Scientist: How does a nanobody grip a site that mixes small helical side chains, exposed strand backbone and charges of both signs? The target is a DUF1330 domain-containing protein from Phaeobacter.

Target sequence: MVYAYVNLPITNPDSFAAYREKAGAALAKHGVRVVTSSPQQRVIEGSRDETGVGVILEFDSTEAALGWINDEELKEVHGLRQAAGNGAITLLG

Starting nanobody, numbered sequentially along its chain: QLQLVESGGGLVQAGGSMRLSCAASRNIADDQMGWHRQAPGKQRELVAKIIKDSTRYADSVKGRFTISRDNTKNTVYLQMNSLKVEDTAVYYCAAFSFDDFGNYWGQGTQVTVSS

Backbone model:
């Protein structure tokens, strides 16, 4: 089991709204689960340019994580998330 | 906004079965739903979670407990079989909402397994 940290500062609310409508089904397709989230995270040490939505994701394996992010059928969903803000997803593990 | 109310807890003999229900105040078809439990003097722990048809179970309950949902009733269930004294805890329904990326909890229901 592996985890990923999602940092998504929202600069395009319409793209984020569209993403939210599709995100659950996209995660479920690959058995991805949410561990915890914050609609507005905050930095408690150091500095970062932007913060916003923060999520910890749980995958059964690294292969499952890569399968989710590289799924051709999910290109639109991933595109909506990417257009929502200058975010990143970091796989831990 | 999202309210969760657990029911179905109570006293049960070891080896027995019990079904918990969690009624949600709105449609939950697209949310991640789950059950957690907290035994006296212990930290709250995940029991099971479900998003669409994808499920995950804690190792301690795998094969004995089943999470399911009925979206027409906005209800999530936990079927608990082969109950052990160590399953004694307050069981909480939880939701992660894609509407606001918020987390929501019910008030809990007590399950007591007697030997």
């Amino acid at each position: 089991m592996v985890y990923a940290y999602v940092n998504l500062p929202i600069t395009n609310p319409d793209s984020f709204a569209a993403y939210r409508e599709k995100a659950g089904a996209a995660l479920a397709k690959h058995g991805v689960r949410v561990v915890t989230s914050s609609p507005q995270q905050r930095v408690i040490e150091g500095s970062r340019d932007e913060t916003g939505v923060g999520v910890i994701l749980e995958f059964d394996s690294t292969e499952a994580a890569l399968g989710w992010i590289n799924d051709e059928e999910l290109k639109e969903v991933h595109g909506l998330r990417q257009a929502a803000g200058n975010g990143a997803i970091t796989l831990l593990g | 906004q999202l309210q969760l109310v657990e029911s179905g807890g109570g006293l049960v003999q070891a080896g027995g079965s019990m079904r918990l229900s969690c009624a949600a105040s709105r449609n939950i078809a697209d949310d991640q739903m789950g059950w957690h439990r907290q035994a006296p003097g212990k930290q709250r722990e995940l029991v099971a979670k479900i998003i669409k048809d994808s499920t995950r179970y804690a190792d301690s309950v795998k094969g004995r407990f089943t999470i399911s949902r009925d979206n027409t009733k906005n209800t999530v269930y936990l079927q608990m079989n082969s109950l052990k004294v160590e399953d004694t805890a307050v069981y909480y329904c939880a939701a992660f909402s894609f509407d606001d990326f918020g987390n929501y909890w019910g008030q809990g229901t007590q399950v007591t397994v007697s030997s």

Colleague: Its CDR2 and CDR3 loops meet the target's helix around Gly24, while all three binding loops reach the strand running from Arg33 to Ser38. Every structure and outcome here is a model's prediction, untested by experiment.

Scientist: Each trial mutates the baseline, our best binder so far. Does p.Ser54Asn make it a better binder?

Colleague: No, it's predicted to be about the same. Ser54 in CDR2 only grazes the target, whereas asparagine hydrogen-bonds to target Arg33 and the Gly31 backbone. Those bonds may merely replace bonds to water. The baseline stays.

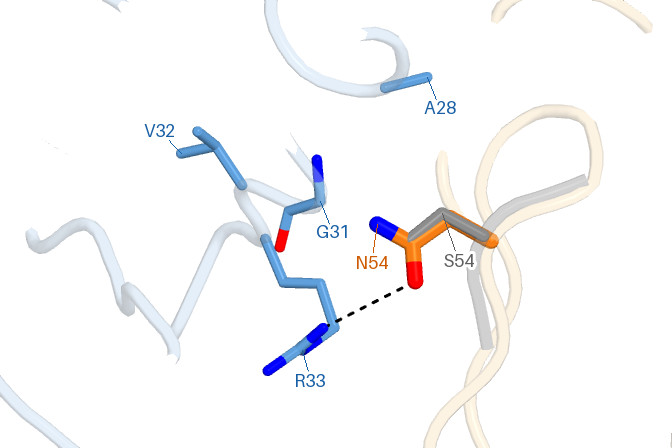
Binder p.Ser54Asn near target Ala28, Gly31 and Arg33, with the old side chain gray, the new one orange and target residues blue. Dashes in these pictures mark polar contacts in a single prediction; the text follows the consensus of the predictions, so the two can differ.

Scientist: Is p.Gln32Gly with p.Lys49Arg an upgrade?

Colleague: No, a large predicted downgrade. Gln32 in CDR1 and Lys49 in CDR2 both hydrogen-bond to the target's Val34 backbone, and the lysine pairs with target Glu58. The variant has no reliable placement. Glycine cannot supply glutamine's side-chain bond, but either mutation could be responsible.

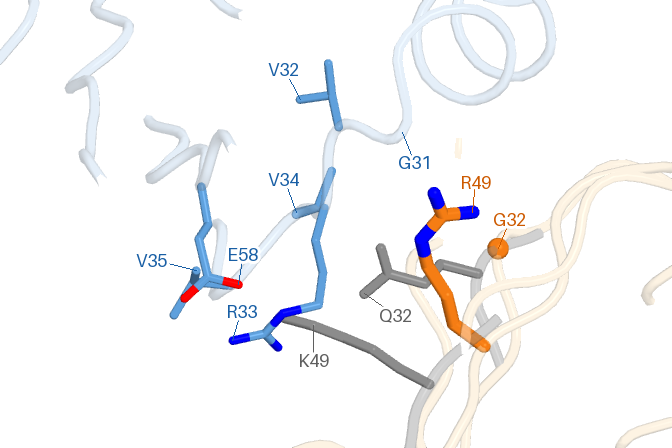
Binder p.Lys49Arg and p.Gln32Gly near target Arg33, Val34 and Glu58.

Scientist: Does p.Gly102Asp hurt or help binding?

Colleague: Neither, by prediction. Gly102 in CDR3 has no consistent partner, and aspartate rests against target Pro39. That contact apparently adds too little here, so glycine stays.

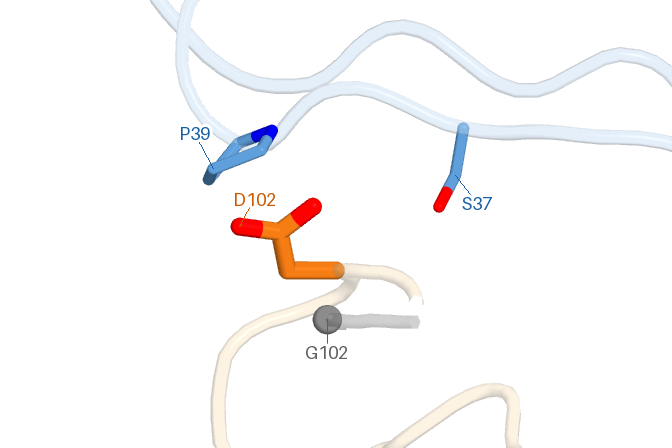
Binder p.Gly102Asp near target Ser37 and Pro39.

Scientist: Is binding preserved, improved or reduced following p.Ile51Leu?

Colleague: Improved, in the model. Both side chains at this CDR2 position lie against target Gly24 and Ala28, so the contacts alone don't explain it. Leucine branches farther from the backbone and may fit that shallow helical surface better. Leu51 joins the baseline.

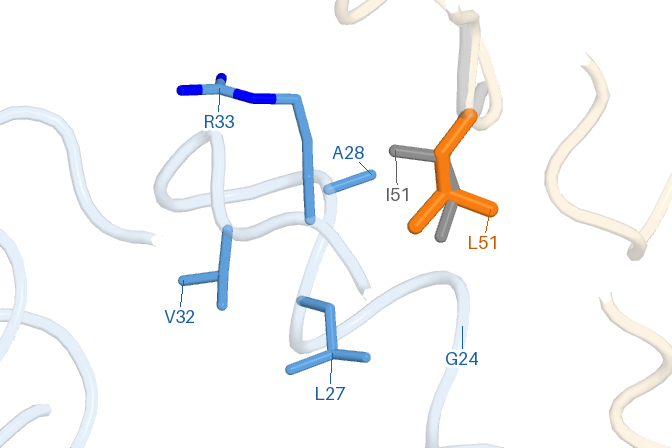
Binder p.Ile51Leu near target Gly24, Leu27 and Ala28.

Scientist: What would you expect from p.Arg56Glu?

Colleague: Expect much weaker binding, likely. Arg56 in CDR2 touches target Met1 and Arg33 and forms a salt bridge with Glu58. With glutamate, no convincing complex emerges. Repulsion from the target's Glu58 may outweigh any attraction to its Arg33.

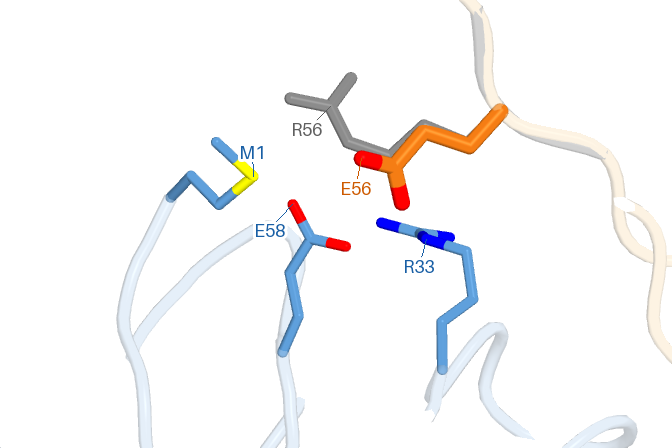
Binder p.Arg56Glu, laid onto the earlier pose, near target Met1, Arg33 and Glu58.

Scientist: Does p.Phe98Tyr make a better binder?

Colleague: No, a far worse one, by prediction. Phe98 in CDR3 covers target Ala23, Gly24 and Leu27, and the tyrosine variant can't be placed reliably. The only addition is a hydroxyl, which is probably costly to bury against this nonpolar patch.

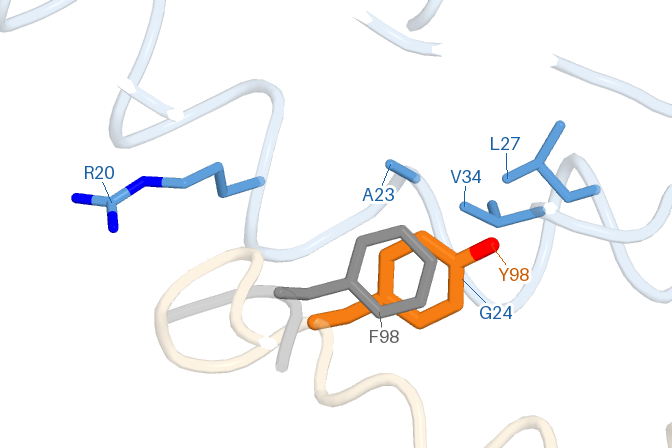
Binder p.Phe98Tyr near target Ala23, Gly24 and Leu27.

Scientist: Is p.Gly102Asp an upgrade with Leu51 in the baseline?

Colleague: Yes, a predicted upgrade. Glycine only brushes target Ser37, while aspartate again meets Pro39, and binder Leu51 now also reaches target Leu27. The two positions may cooperate in seating the binder, which would explain why the same mutation fares differently here. Asp102 is kept.

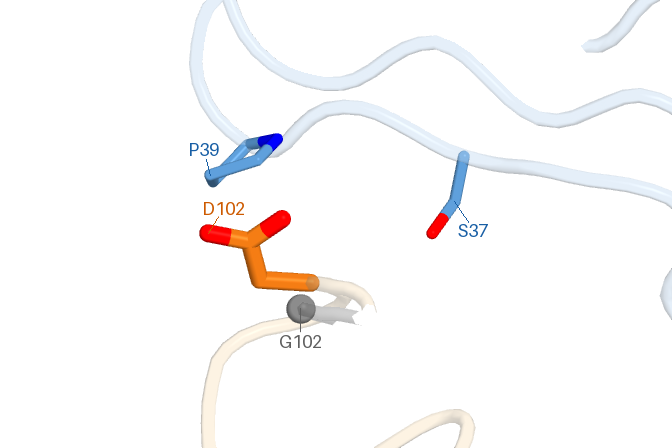
Binder p.Gly102Asp beside target Ser37 and Pro39.

Scientist: Say whether p.Gln32Phe hurts or helps.

Colleague: It hurts predicted binding badly. The binder's glutamine touches target Val34 and bonds to its backbone, while phenylalanine leaves the pose uncertain. A bulky ring with no hydrogen-bonding group probably suits that exposed backbone poorly.

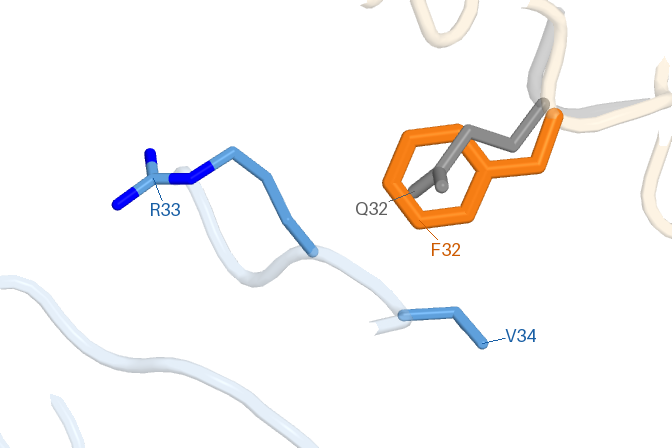
Binder p.Gln32Phe, laid onto the earlier pose, near target Arg33 and Val34.

Scientist: Is binding preserved, improved or reduced following p.Lys49Trp, p.Phe98Gln and p.Asp102Phe?

Colleague: Greatly reduced, in the model. Trp49 lies along target Gly31 to Arg33 but lacks lysine's backbone bond and salt bridge. Gln98 only skims the helix that phenylalanine covers, and Phe102 still meets target Pro39. New contacts elsewhere, with target Arg33 and Thr36, don't compensate. Poorer helix packing is a plausible cause, though no mutation is isolated.

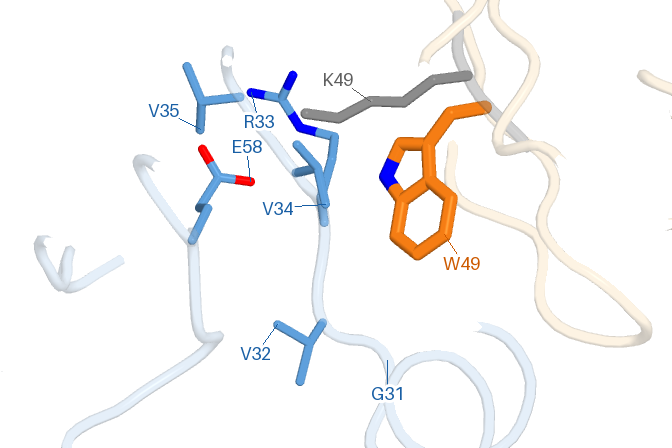
Binder p.Lys49Trp near target Gly31, Val32, Arg33 and Glu58.

Scientist: What would you expect from p.Lys52Trp with p.Phe96Trp?

Colleague: Expect far weaker binding, likely. The binder adopts a different pose. Its CDR2 residue 52 moves from target Ala25 and Ala28 to Ala23, Gly24, Leu27 and Val34, while CDR3 residue 96 leaves target Val34 and Ser37 for Pro39. One or both tryptophans may be too large for the original arrangement.

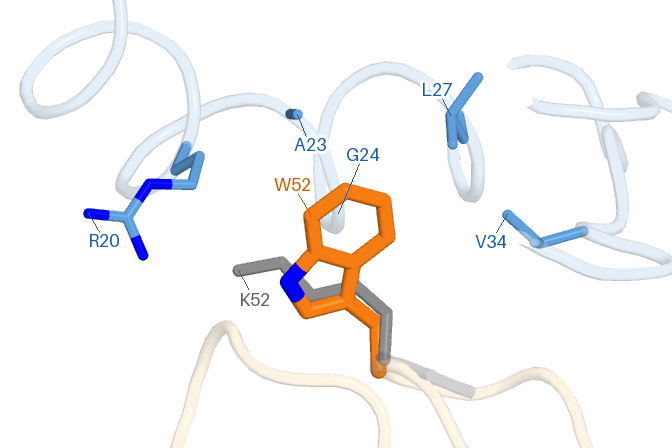
Binder p.Lys52Trp near target Ala23, Gly24, Leu27 and Val34, with the old binder laid onto the new pose.

Scientist: Do p.Ser54Phe and p.Asn103Ser make a better binder?

Colleague: No, it's predicted to be worse. Phe54 gains packing against target Ala28, Lys29 and Gly31. But shortening Asn103 in CDR3 removes its hydrogen bonds to target Ser37, and binder Leu51 loses target Leu27. Those losses may outweigh the new packing, though the mutations can't be judged separately.

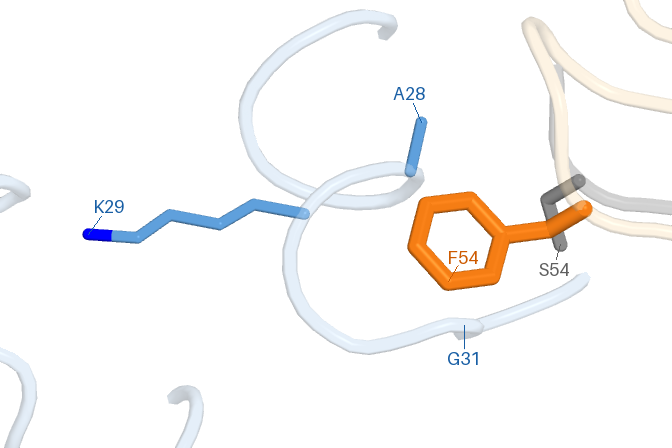
Binder p.Ser54Phe near target Ala28, Lys29 and Gly31.

Scientist: Is p.Arg56Thr with p.Asp99Ser an upgrade?

Colleague: Yes, a computed upgrade. Thr56 touches target Arg33 without bringing a like charge, and binder Lys49 also leaves that arginine. Both positions lose their salt bridges to target Glu58, so relieving repulsion may matter more. Residue 99 in CDR3 keeps its backbone bond to target Arg20. Either mutation could contribute, and both enter the baseline.

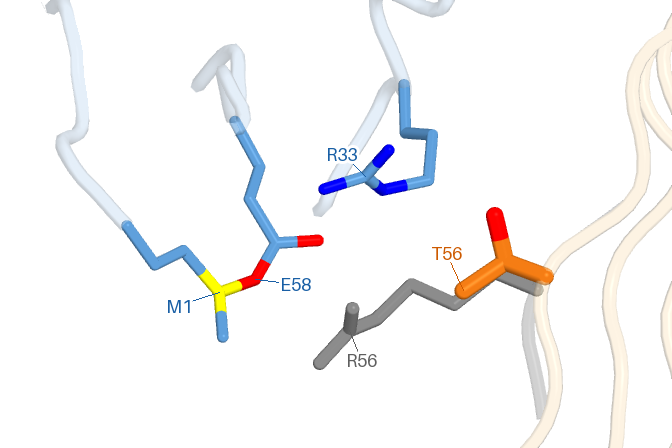
Binder p.Arg56Thr near target Met1, Arg33 and Glu58.

Scientist: Do p.Gln32Trp and p.Phe98Val together hurt or help?

Colleague: They hurt severely, by prediction, and no dependable pose remains. Tryptophan probably can't reproduce glutamine's bond to target Val34, and valine may be too short to cover target Ala23, Gly24 and Leu27. Either might be enough.

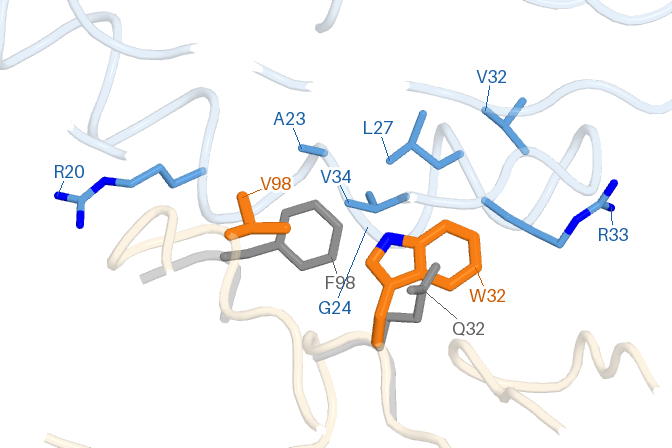
Binder p.Phe98Val and p.Gln32Trp, laid onto the earlier pose, near target Ala23, Gly24, Leu27 and Val34.

Scientist: Is binding preserved, improved or reduced following p.Asp102Glu?

Colleague: Sharply reduced, in the model. Both acids touch target Pro39, while binder Lys49 returns to target Arg33 and Glu58, regaining both repulsion and a salt bridge. The extra methylene may shift the binder, but the contacts don't explain so large a loss.

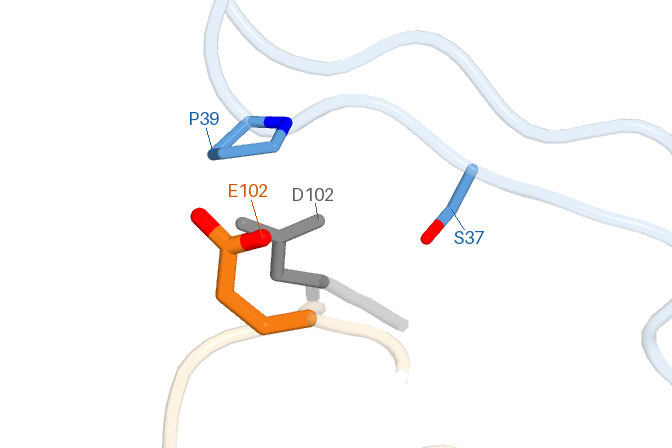
Binder p.Asp102Glu near target Ser37 and Pro39.

Scientist: What would you expect from p.Lys49Asn, p.Lys52Leu and p.Ser54Asn?

Colleague: Expect stronger binding, probably. Asn49 trades the bond to target Val34 for packing against Arg33, which framework Leu46 now touches and binder Thr56 leaves. Leu52 keeps target Ala25 and Ala28, Asn54 keeps Ala28, and binder Asn103 gains a hydrogen bond to target Thr36. Leucine plausibly suits the alanines, and less positive charge may suit Arg33, but the credit can't be divided. All three carry forward.

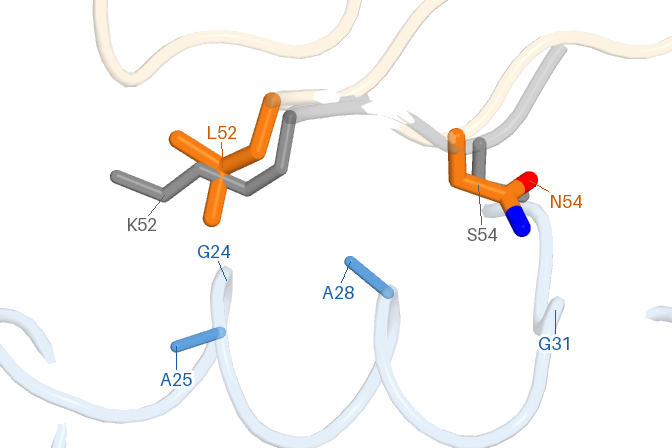
Binder p.Lys52Leu and p.Ser54Asn near target Ala25, Ala28 and Gly31.

Scientist: Do p.Leu51Asp, p.Phe98Tyr and p.Asp102Ser make a better binder?

Colleague: No, a far worse one is predicted, with no trustworthy placement. Binder Leu51 and Phe98 cover the helix around target Gly24 and Leu27, where a charge and a hydroxyl are probably unwelcome. The tyrosine is already damaging alone, so the cost of Asp51, or of serine beside target Pro39, is unclear.

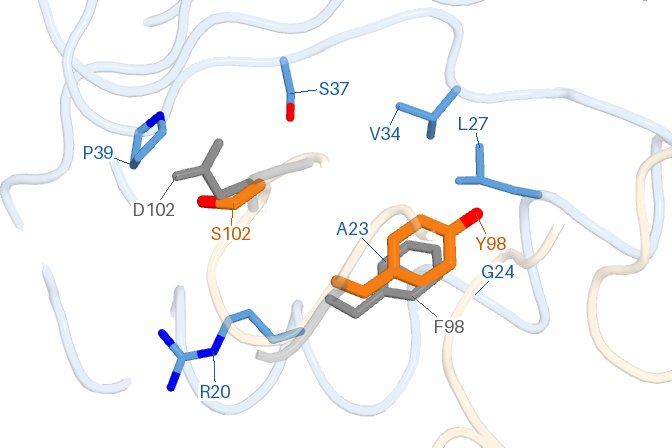
Binder p.Phe98Tyr and p.Asp102Ser, laid onto the earlier pose, near target Gly24, Leu27 and Pro39.

Scientist: Is combining p.Asn54Ile, p.Asp102Val and p.Asn103Tyr an upgrade?

Colleague: No, a steep predicted downgrade. In the baseline these residues meet target Ala28, Pro39 and the Thr36–Ser37 pair, respectively, and the variant's contacts are unresolved. Tyrosine may not fit where Asn103 hydrogen-bonds, though the other mutations could matter too.

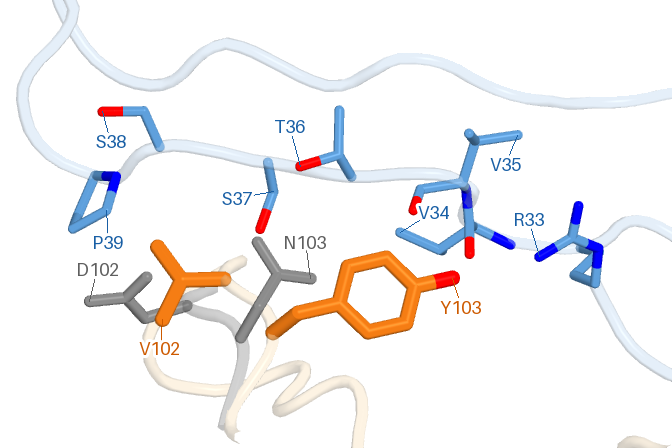
Binder p.Asn103Tyr and p.Asp102Val, laid onto the earlier pose, near target Thr36, Ser37 and Pro39.

Scientist: Does p.Asn49Tyr hurt or help?

Colleague: Neither, as modelled. Tyrosine keeps the contact with target Arg33 and adds a hydrogen bond to the Gly31 backbone, perhaps only repaying the cost of displacing water. Asn49 stays.

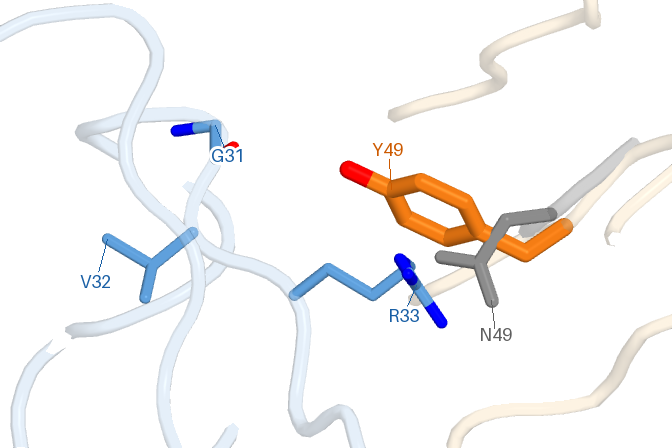
Binder p.Asn49Tyr near target Gly31, Val32 and Arg33.

Scientist: Which design is best overall?

Colleague: The one carrying p.Lys49Asn, p.Ile51Leu, p.Lys52Leu, p.Ser54Asn, p.Arg56Thr, p.Asp99Ser and p.Gly102Asp. Its interface is modelled confidently, and its predicted binding is far better than the starting nanobody's.

Its sequence: QLQLVESGGGLVQAGGSMRLSCAASRNIADDQMGWHRQAPGKQRELVANILLDNTTYADSVKGRFTISRDNTKNTVYLQMNSLKVEDTAVYYCAAFSFSDFDNYWGQGTQVTVSS

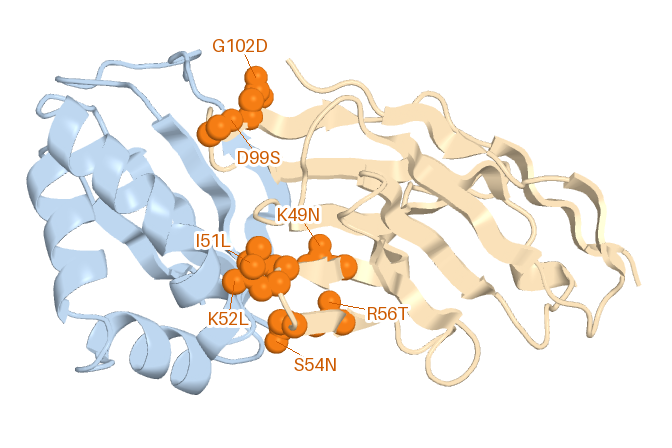
The whole final complex, with the target pale blue, the binder pale orange and side chains that differ from the start as orange spheres.

Scientist: So what does this target want from a binder?

Colleague: The predictions favor nonpolar side chains against its helix from Ala23 to Ala28, supplied by binder Leu51, Leu52 and Phe98. Binder Phe96 covers target Val34 and Ser37. Binder Phe101, never varied here, nestles among target Phe16, Tyr19, Arg20, Val53 and Val55.

Along the strand they favor hydrogen-bonding amides, with binder Gln32 at target Val34 and binder Asn103 at target Thr36 and Ser37. Beside target Pro39 they favor a short aspartate at binder position 102, once Leu51 is present. Neutral residues at binder positions 49 and 56 appear to suit target Arg33, though that evidence comes from combined mutations.

They disfavor a hydroxyl on binder Phe98, an aromatic ring at 32, glutamate at 56 or 102, and paired tryptophans at 52 and 96. Binder positions 49 and 54 allow some variety, but extra hydrogen bonds there bring no clear predicted gain by themselves.